# Reading the interface of a minibinder against PspE

The target was the thiosulfate sulfurtransferase PspE. Its binding site was a mostly helical surface, mixing nonpolar and charged side chains, with loops at the edge.

Target sequence: MKHITIDALQDALQTGTEAHIIDVRTPEEFNEGHIKGAKNIPLDTIPASVDSFNDEDEYIIICKRGGRALQAAEYLDNEHLNITVVDQGMDDWKGEITK

Starting 94-residue binder: SKGEERRLKIELKKKIRTLTFQAMFPPPDKGDLSKEEQKEIVEKNKELHKKAMDLQSEYVNLIEKGPYEDLIKIFEEFLKKLEILVEELKKKNQ

All structures and binding effects here were computed, and experiments might show otherwise.

At the start, the binder's first helix set Phe21 against target Leu43, Pro47, Gln71 and Tyr75, and paired Arg17 with target Asp51 and Glu79. The following loop reached target Arg68, and the second helix ran along target Leu70 to Glu79. Each mutation was made in the baseline, the best binder so far.

## 1. Glutamine 56 to serine

This variant showed essentially no change in predicted affinity. In the second helix, glutamine had hydrogen-bonded to target Tyr75 and Glu79, whereas serine only grazed the tyrosine. Those bonds seemed dispensable, though the baseline kept glutamine.

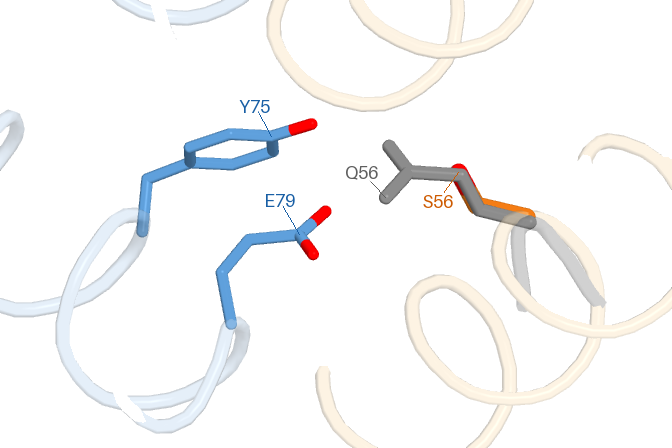
Glutamine 56 (gray) to serine (orange), with target Tyr75 and Glu79 (blue). Each close-up shows one of several predicted models, with close polar atoms joined by dashes; the text goes by what most predictions agree on, which may be fewer bonds.

## 2. Methionine 53 to valine

Introducing valine sharply lowered predicted affinity. Methionine had stretched from the second helix across target Tyr75, Asn78 and Glu79; valine reached only Asn78. It was probably too short to cover this patch.

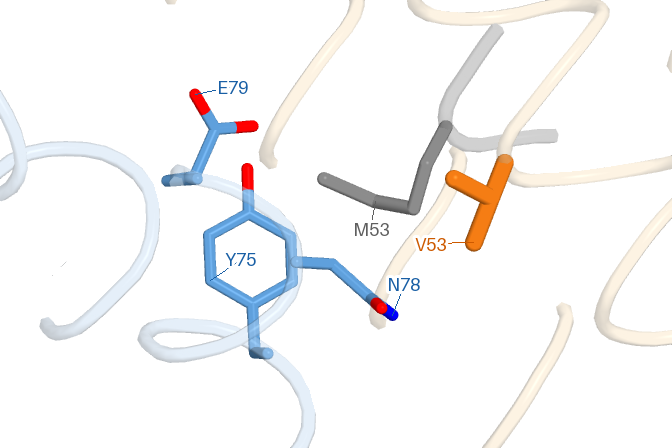
Methionine 53 to valine, with target Tyr75, Asn78 and Glu79.

## 3. Glutamine 56 to lysine

With lysine here, the baseline remained the better predicted binder. A salt bridge to target Glu79 replaced the hydrogen bonds and the packing against target Tyr75. Since serine had shed those harmlessly, the cost may have come from accommodating a long, charged side chain.

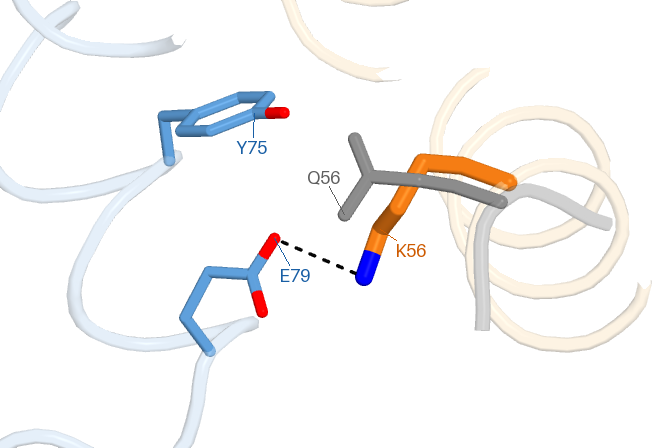
Glutamine 56 to lysine, with target Tyr75 and Glu79.

## 4. Methionine 53 to phenylalanine

Phenylalanine was a predicted gain for binding and entered the baseline. The ring kept contact with target Tyr75 and Asn78 and exchanged Glu79 for Glu74. A broad, rigid face probably covered this helix better than flexible methionine or short valine, even though binder Arg17 lost its salt bridge to target Asp51.

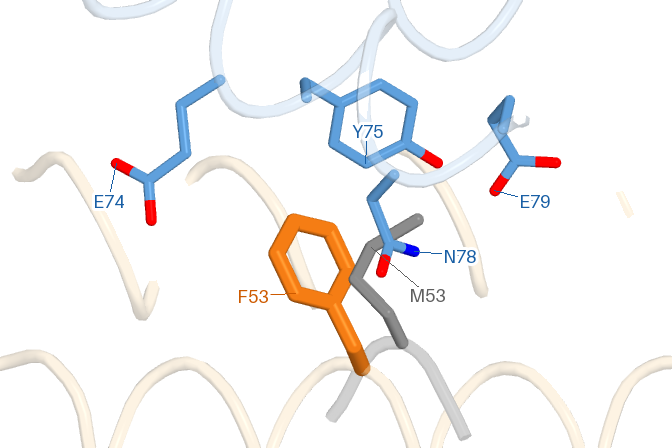
Methionine 53 to phenylalanine, with target Glu74, Tyr75, Asn78 and Glu79.

## 5. Leucine 33 to tyrosine

Against the new baseline, this loop mutation gave weaker predicted binding. Leucine's backbone had hydrogen-bonded to that of target Gly67, while tyrosine made only glancing contacts. Binder Lys35 and His49 lost hydrogen bonds too, and binder Phe53 left target Glu74. The bulky ring may have unsettled the loop.

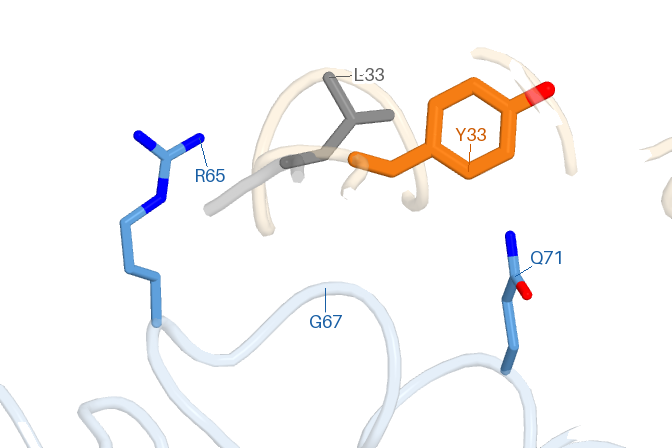
Leucine 33 to tyrosine, with target Arg65, Gly67 and Gln71.

## 6. Leucine 33 to aspartate

The aspartate variant had about the baseline's computed affinity and was not kept. It preserved the backbone bond to target Gly67, and leucine's nonpolar side chain appeared unnecessary. Binder Lys35 and His49 lost the same hydrogen bonds as with tyrosine, so those losses alone hardly explained that result.

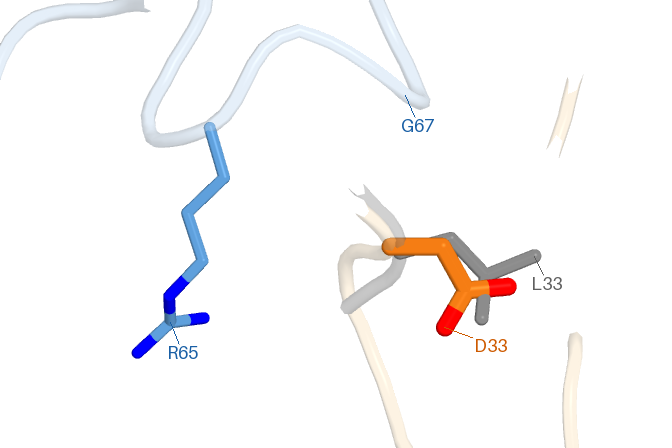
Leucine 33 to aspartate, with target Arg65 and Gly67.

## 7. Arginine 17 to lysine

Putting lysine here greatly reduced predicted affinity. Arginine had rested on target Pro47 and formed a salt bridge with Glu79; lysine merely brushed target Pro47 and Tyr75. Positive charge was apparently insufficient without the reach and flat guanidinium group of arginine.

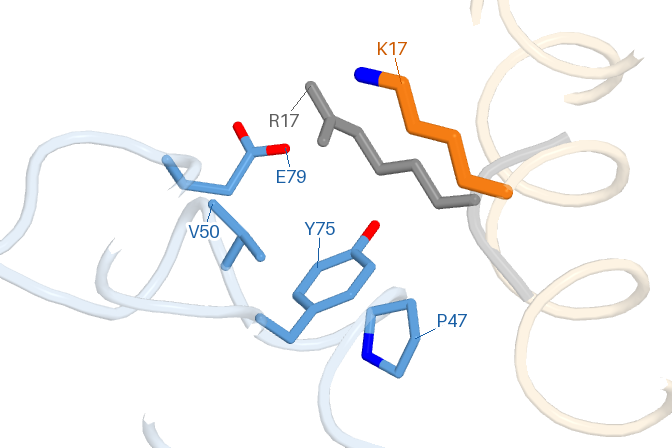
Arginine 17 to lysine, with target Pro47, Val50, Tyr75 and Glu79.

## 8. Aspartate 32 to lysine

This charge reversal left the baseline far ahead in predicted binding. The salt bridge to target Arg68 vanished, as did backbone hydrogen bonds from this stretch of the binder to target Arg65 and Gly67. Repulsion from the arginines plausibly pushed the loop away.

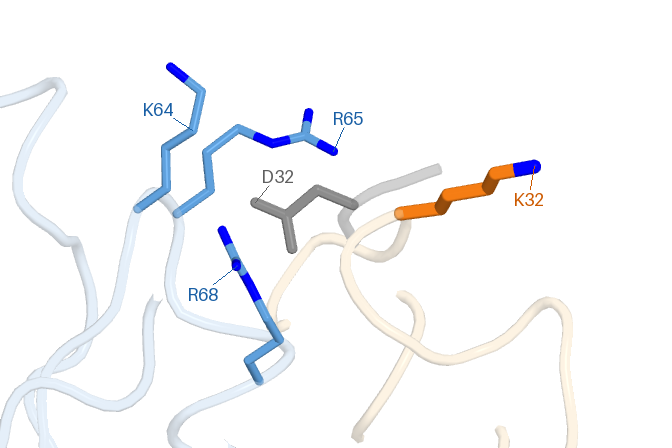
Aspartate 32 to lysine, with target Lys64, Arg65 and Arg68.

## 9. Histidine 49 to arginine

Arginine in the second helix was a large predicted loss. It turned histidine's hydrogen bond with target Glu74 into a salt bridge, but binder Val42 and Phe53 no longer lay against that glutamate, and binder Asp32 approached the like-charged target Glu29. Fitting the longer side chain may have cost more than the ion pair returned.

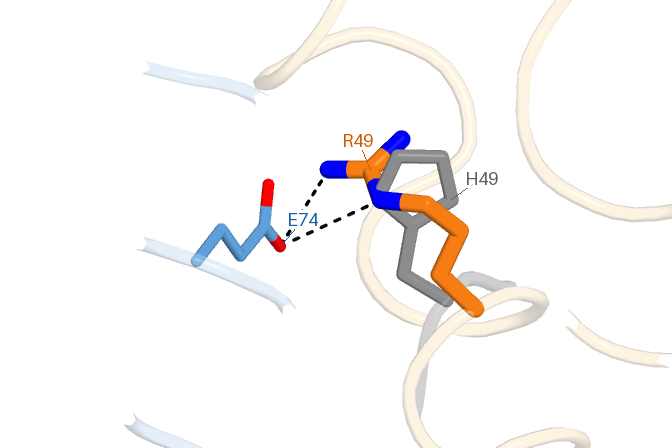
Histidine 49 to arginine, with target Glu74.

## 10. Glutamine 38 to valine

Compared with the baseline, this design was predicted to bind more strongly, so Val38 was carried forward with Phe53. Early in the second helix, glutamine had touched target Gly67, Leu70 and Gln71, hydrogen-bonding to the last. Valine kept only the packing against Leu70 and Gln71.

A compact nonpolar group probably suited the target leucine better. Shifts elsewhere may also have mattered: binder Lys14 met target Ala48, and binder Asp32 settled against target Arg68, although the loop lost backbone hydrogen bonds.

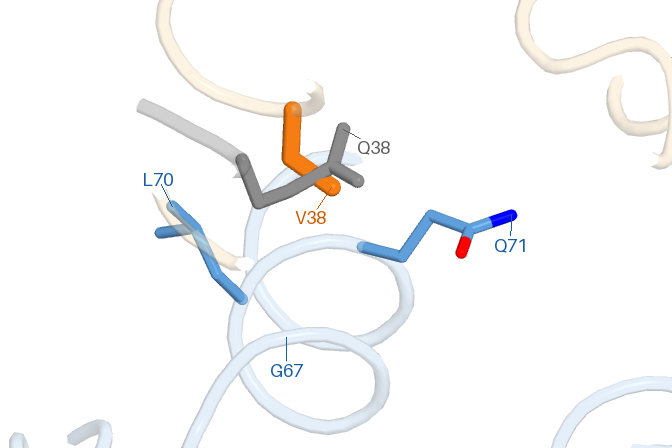
Glutamine 38 to valine, with target Gly67, Leu70 and Gln71.

## 11. Glutamine 56 to tyrosine

The tyrosine variant showed a steep fall in predicted affinity. It lay against target Tyr75 and Glu79 and still hydrogen-bonded to the latter, so the contacts offered little explanation. Taken with serine and lysine, it suggested limited room at this position.

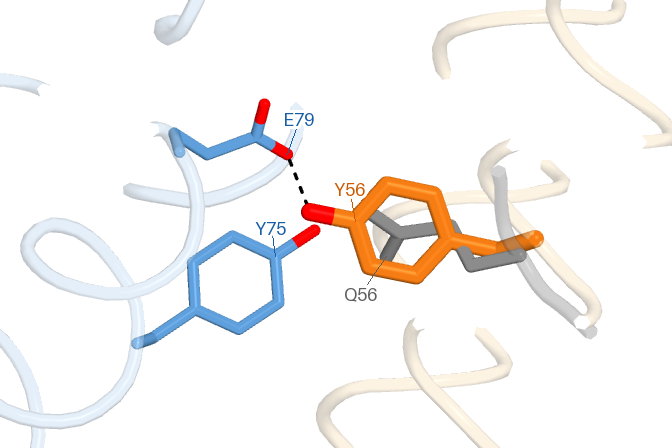
Glutamine 56 to tyrosine, with target Tyr75 and Glu79.

## 12. Tyrosine 59 to phenylalanine

Removing this hydroxyl kept modelled affinity about level, and the baseline stood. Neither ring made lasting contact with the target from this second-helix position, which probably explained the indifference.

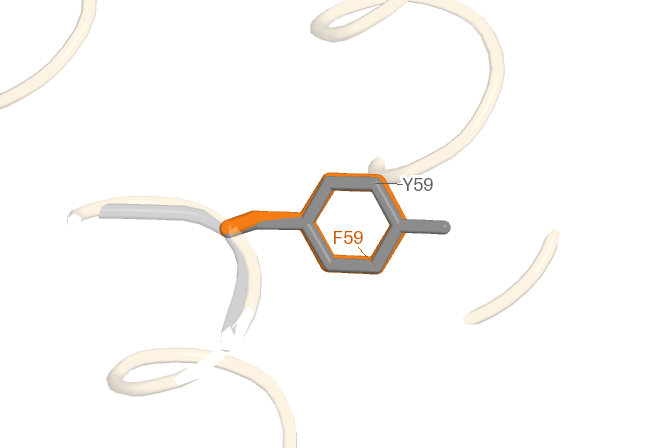
Tyrosine 59 to phenylalanine, with no target residue near enough to draw.

## 13. Phenylalanine 25 to serine

With serine in the loop, the design fell behind the baseline in predicted binding. Phenylalanine had leaned on target Gln71, which serine scarcely reached, and binder Phe21 lost its contact there as well. The ring may have helped seat its neighbour.

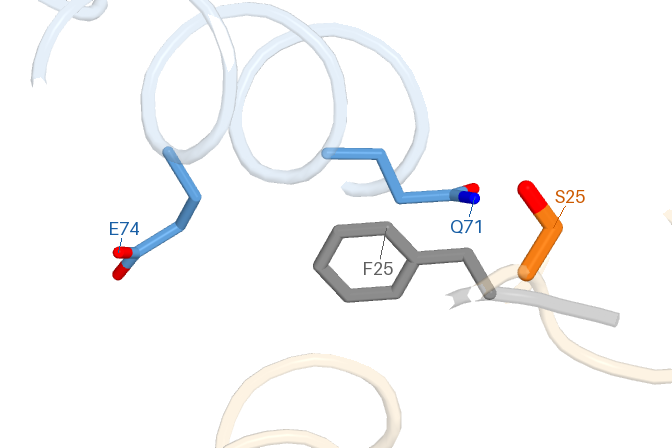
Phenylalanine 25 to serine, with target Gln71 and Glu74.

## 14. Leucine 33 to glutamine

Glutamine was roughly neutral for predicted binding and was not retained. Leucine by now only skimmed the target, whereas glutamine hydrogen-bonded to target Gln71. That bond perhaps did little more than replace bonds to water.

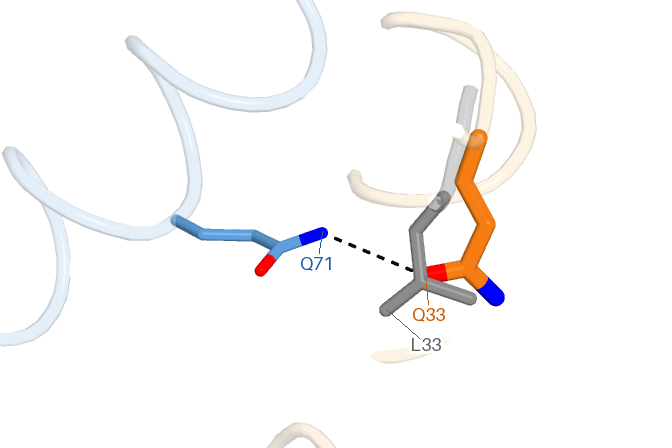
Leucine 33 to glutamine, with target Gln71.

## 15. Phenylalanine 21 to tyrosine

Set against the baseline, tyrosine was predicted to be about equivalent, so phenylalanine stayed. The ring still covered target Pro47, Gln71 and Tyr75, giving up Leu43 while adding hydrogen bonds to Asp44 and Gln71. The polar gains may have balanced the lost packing.

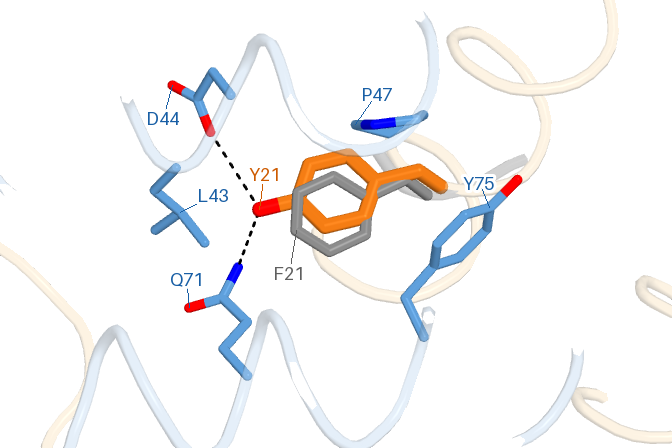
Phenylalanine 21 to tyrosine, with target Leu43, Asp44, Pro47, Gln71 and Tyr75.

## 16. Methionine 24 to isoleucine

This first-helix variant showed no clear change in computed affinity and was set aside. Methionine had only grazed target Tyr75, and isoleucine made no consistent contact, so there was probably little to lose.

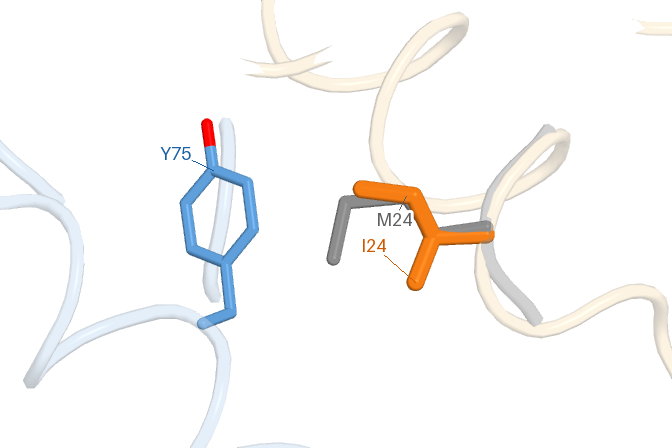
Methionine 24 to isoleucine, with target Tyr75.

## 17. Leucine 82 to asparagine

Introducing asparagine into the third helix left predicted affinity much the same, and leucine stayed. Neither residue engaged the target. Asparagine generally suits helices poorly, however, and a tie in binding did not establish equal stability.

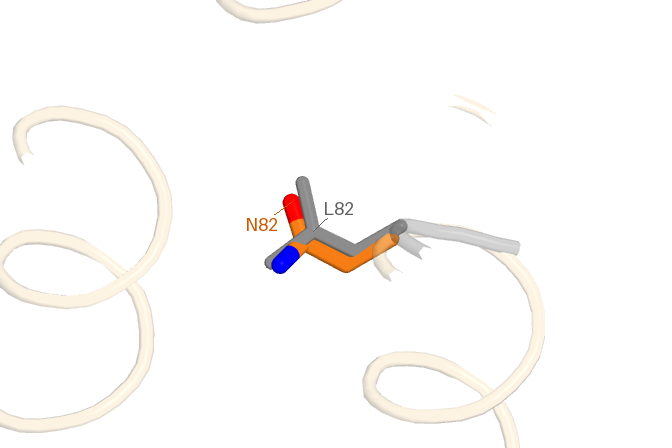
Leucine 82 to asparagine, with no target residue near enough to draw.

## 18. Phenylalanine 21 to isoleucine

Isoleucine left the baseline much the stronger predicted binder. It held on to target Pro47 and Tyr75 but lost Leu43 and Gln71. Given that tyrosine was tolerated, an aromatic ring seemed necessary to span this patch.

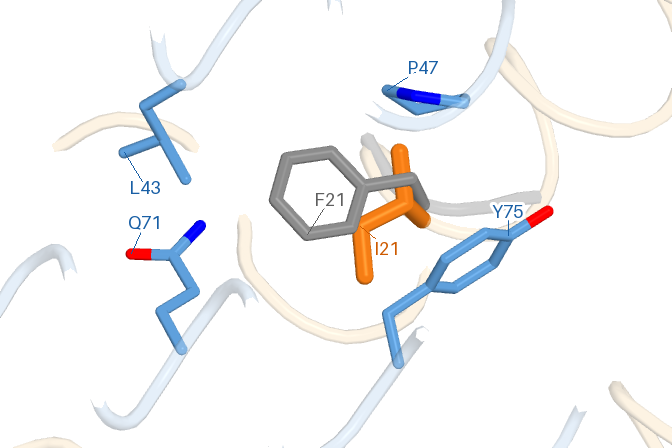
Phenylalanine 21 to isoleucine, with target Leu43, Pro47, Gln71 and Tyr75.

## 19. Phenylalanine 25 to tyrosine

Tyrosine was about neutral for modelled binding and was not adopted. It rested on target Gln71 as phenylalanine had. Together with the serine result, this suggested that the ring mattered and the hydroxyl added little.

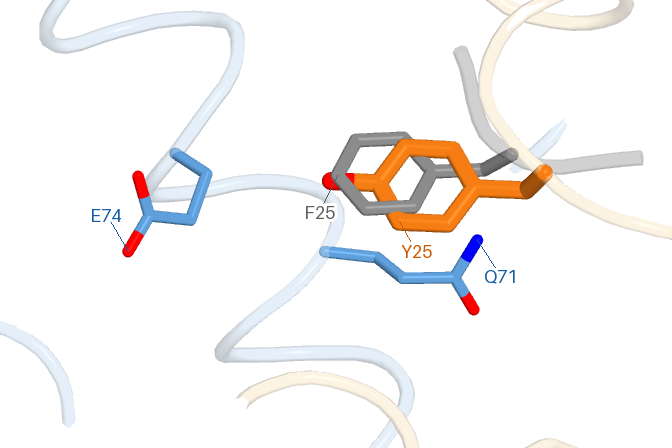
Phenylalanine 25 to tyrosine, with target Gln71 and Glu74.

## What the predictions favored

The best was design 10, combining methionine 53 to phenylalanine with glutamine 38 to valine. It was predicted to bind far better than the start, with a confidently modelled interface.

Final sequence: SKGEERRLKIELKKKIRTLTFQAMFPPPDKGDLSKEEVKEIVEKNKELHKKAFDLQSEYVNLIEKGPYEDLIKIFEEFLKKLEILVEELKKKNQ

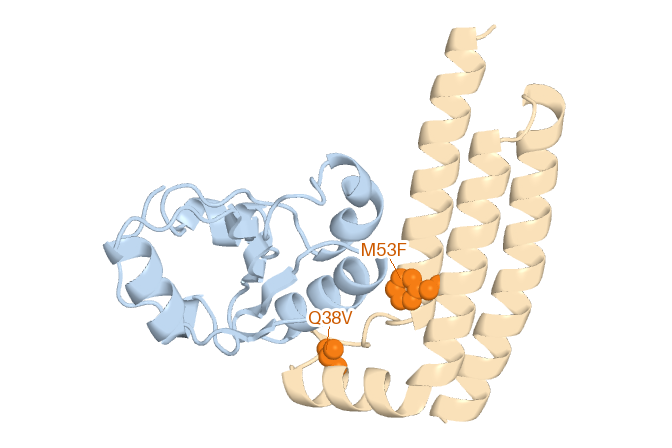
The final complex, with the target pale blue, the binder pale orange, and the mutated binder side chains Val38 and Phe53 as orange spheres.

The predictions favored aromatic rings against the target's helices: phenylalanine or tyrosine at binder position 21, over target Pro47, Gln71 and Tyr75; either ring at 25, beside target Gln71; and phenylalanine at 53, on target Tyr75 and Asn78. Compact valine suited binder position 38, against target Leu70. They also favored matched charges, with binder Arg17 facing target Asp51 and Glu79, and binder Asp32 facing target Arg68.

Binder positions 24, 59 and 82 tolerated the mutations tried, position 33 accepted aspartate or glutamine, and 56 accepted serine. The predictions argued against smaller, nonaromatic side chains at 21, 25 and 53, lysine at 17 or 32, and added length or bulk at 33, 49 and 56, even where it brought a new salt bridge.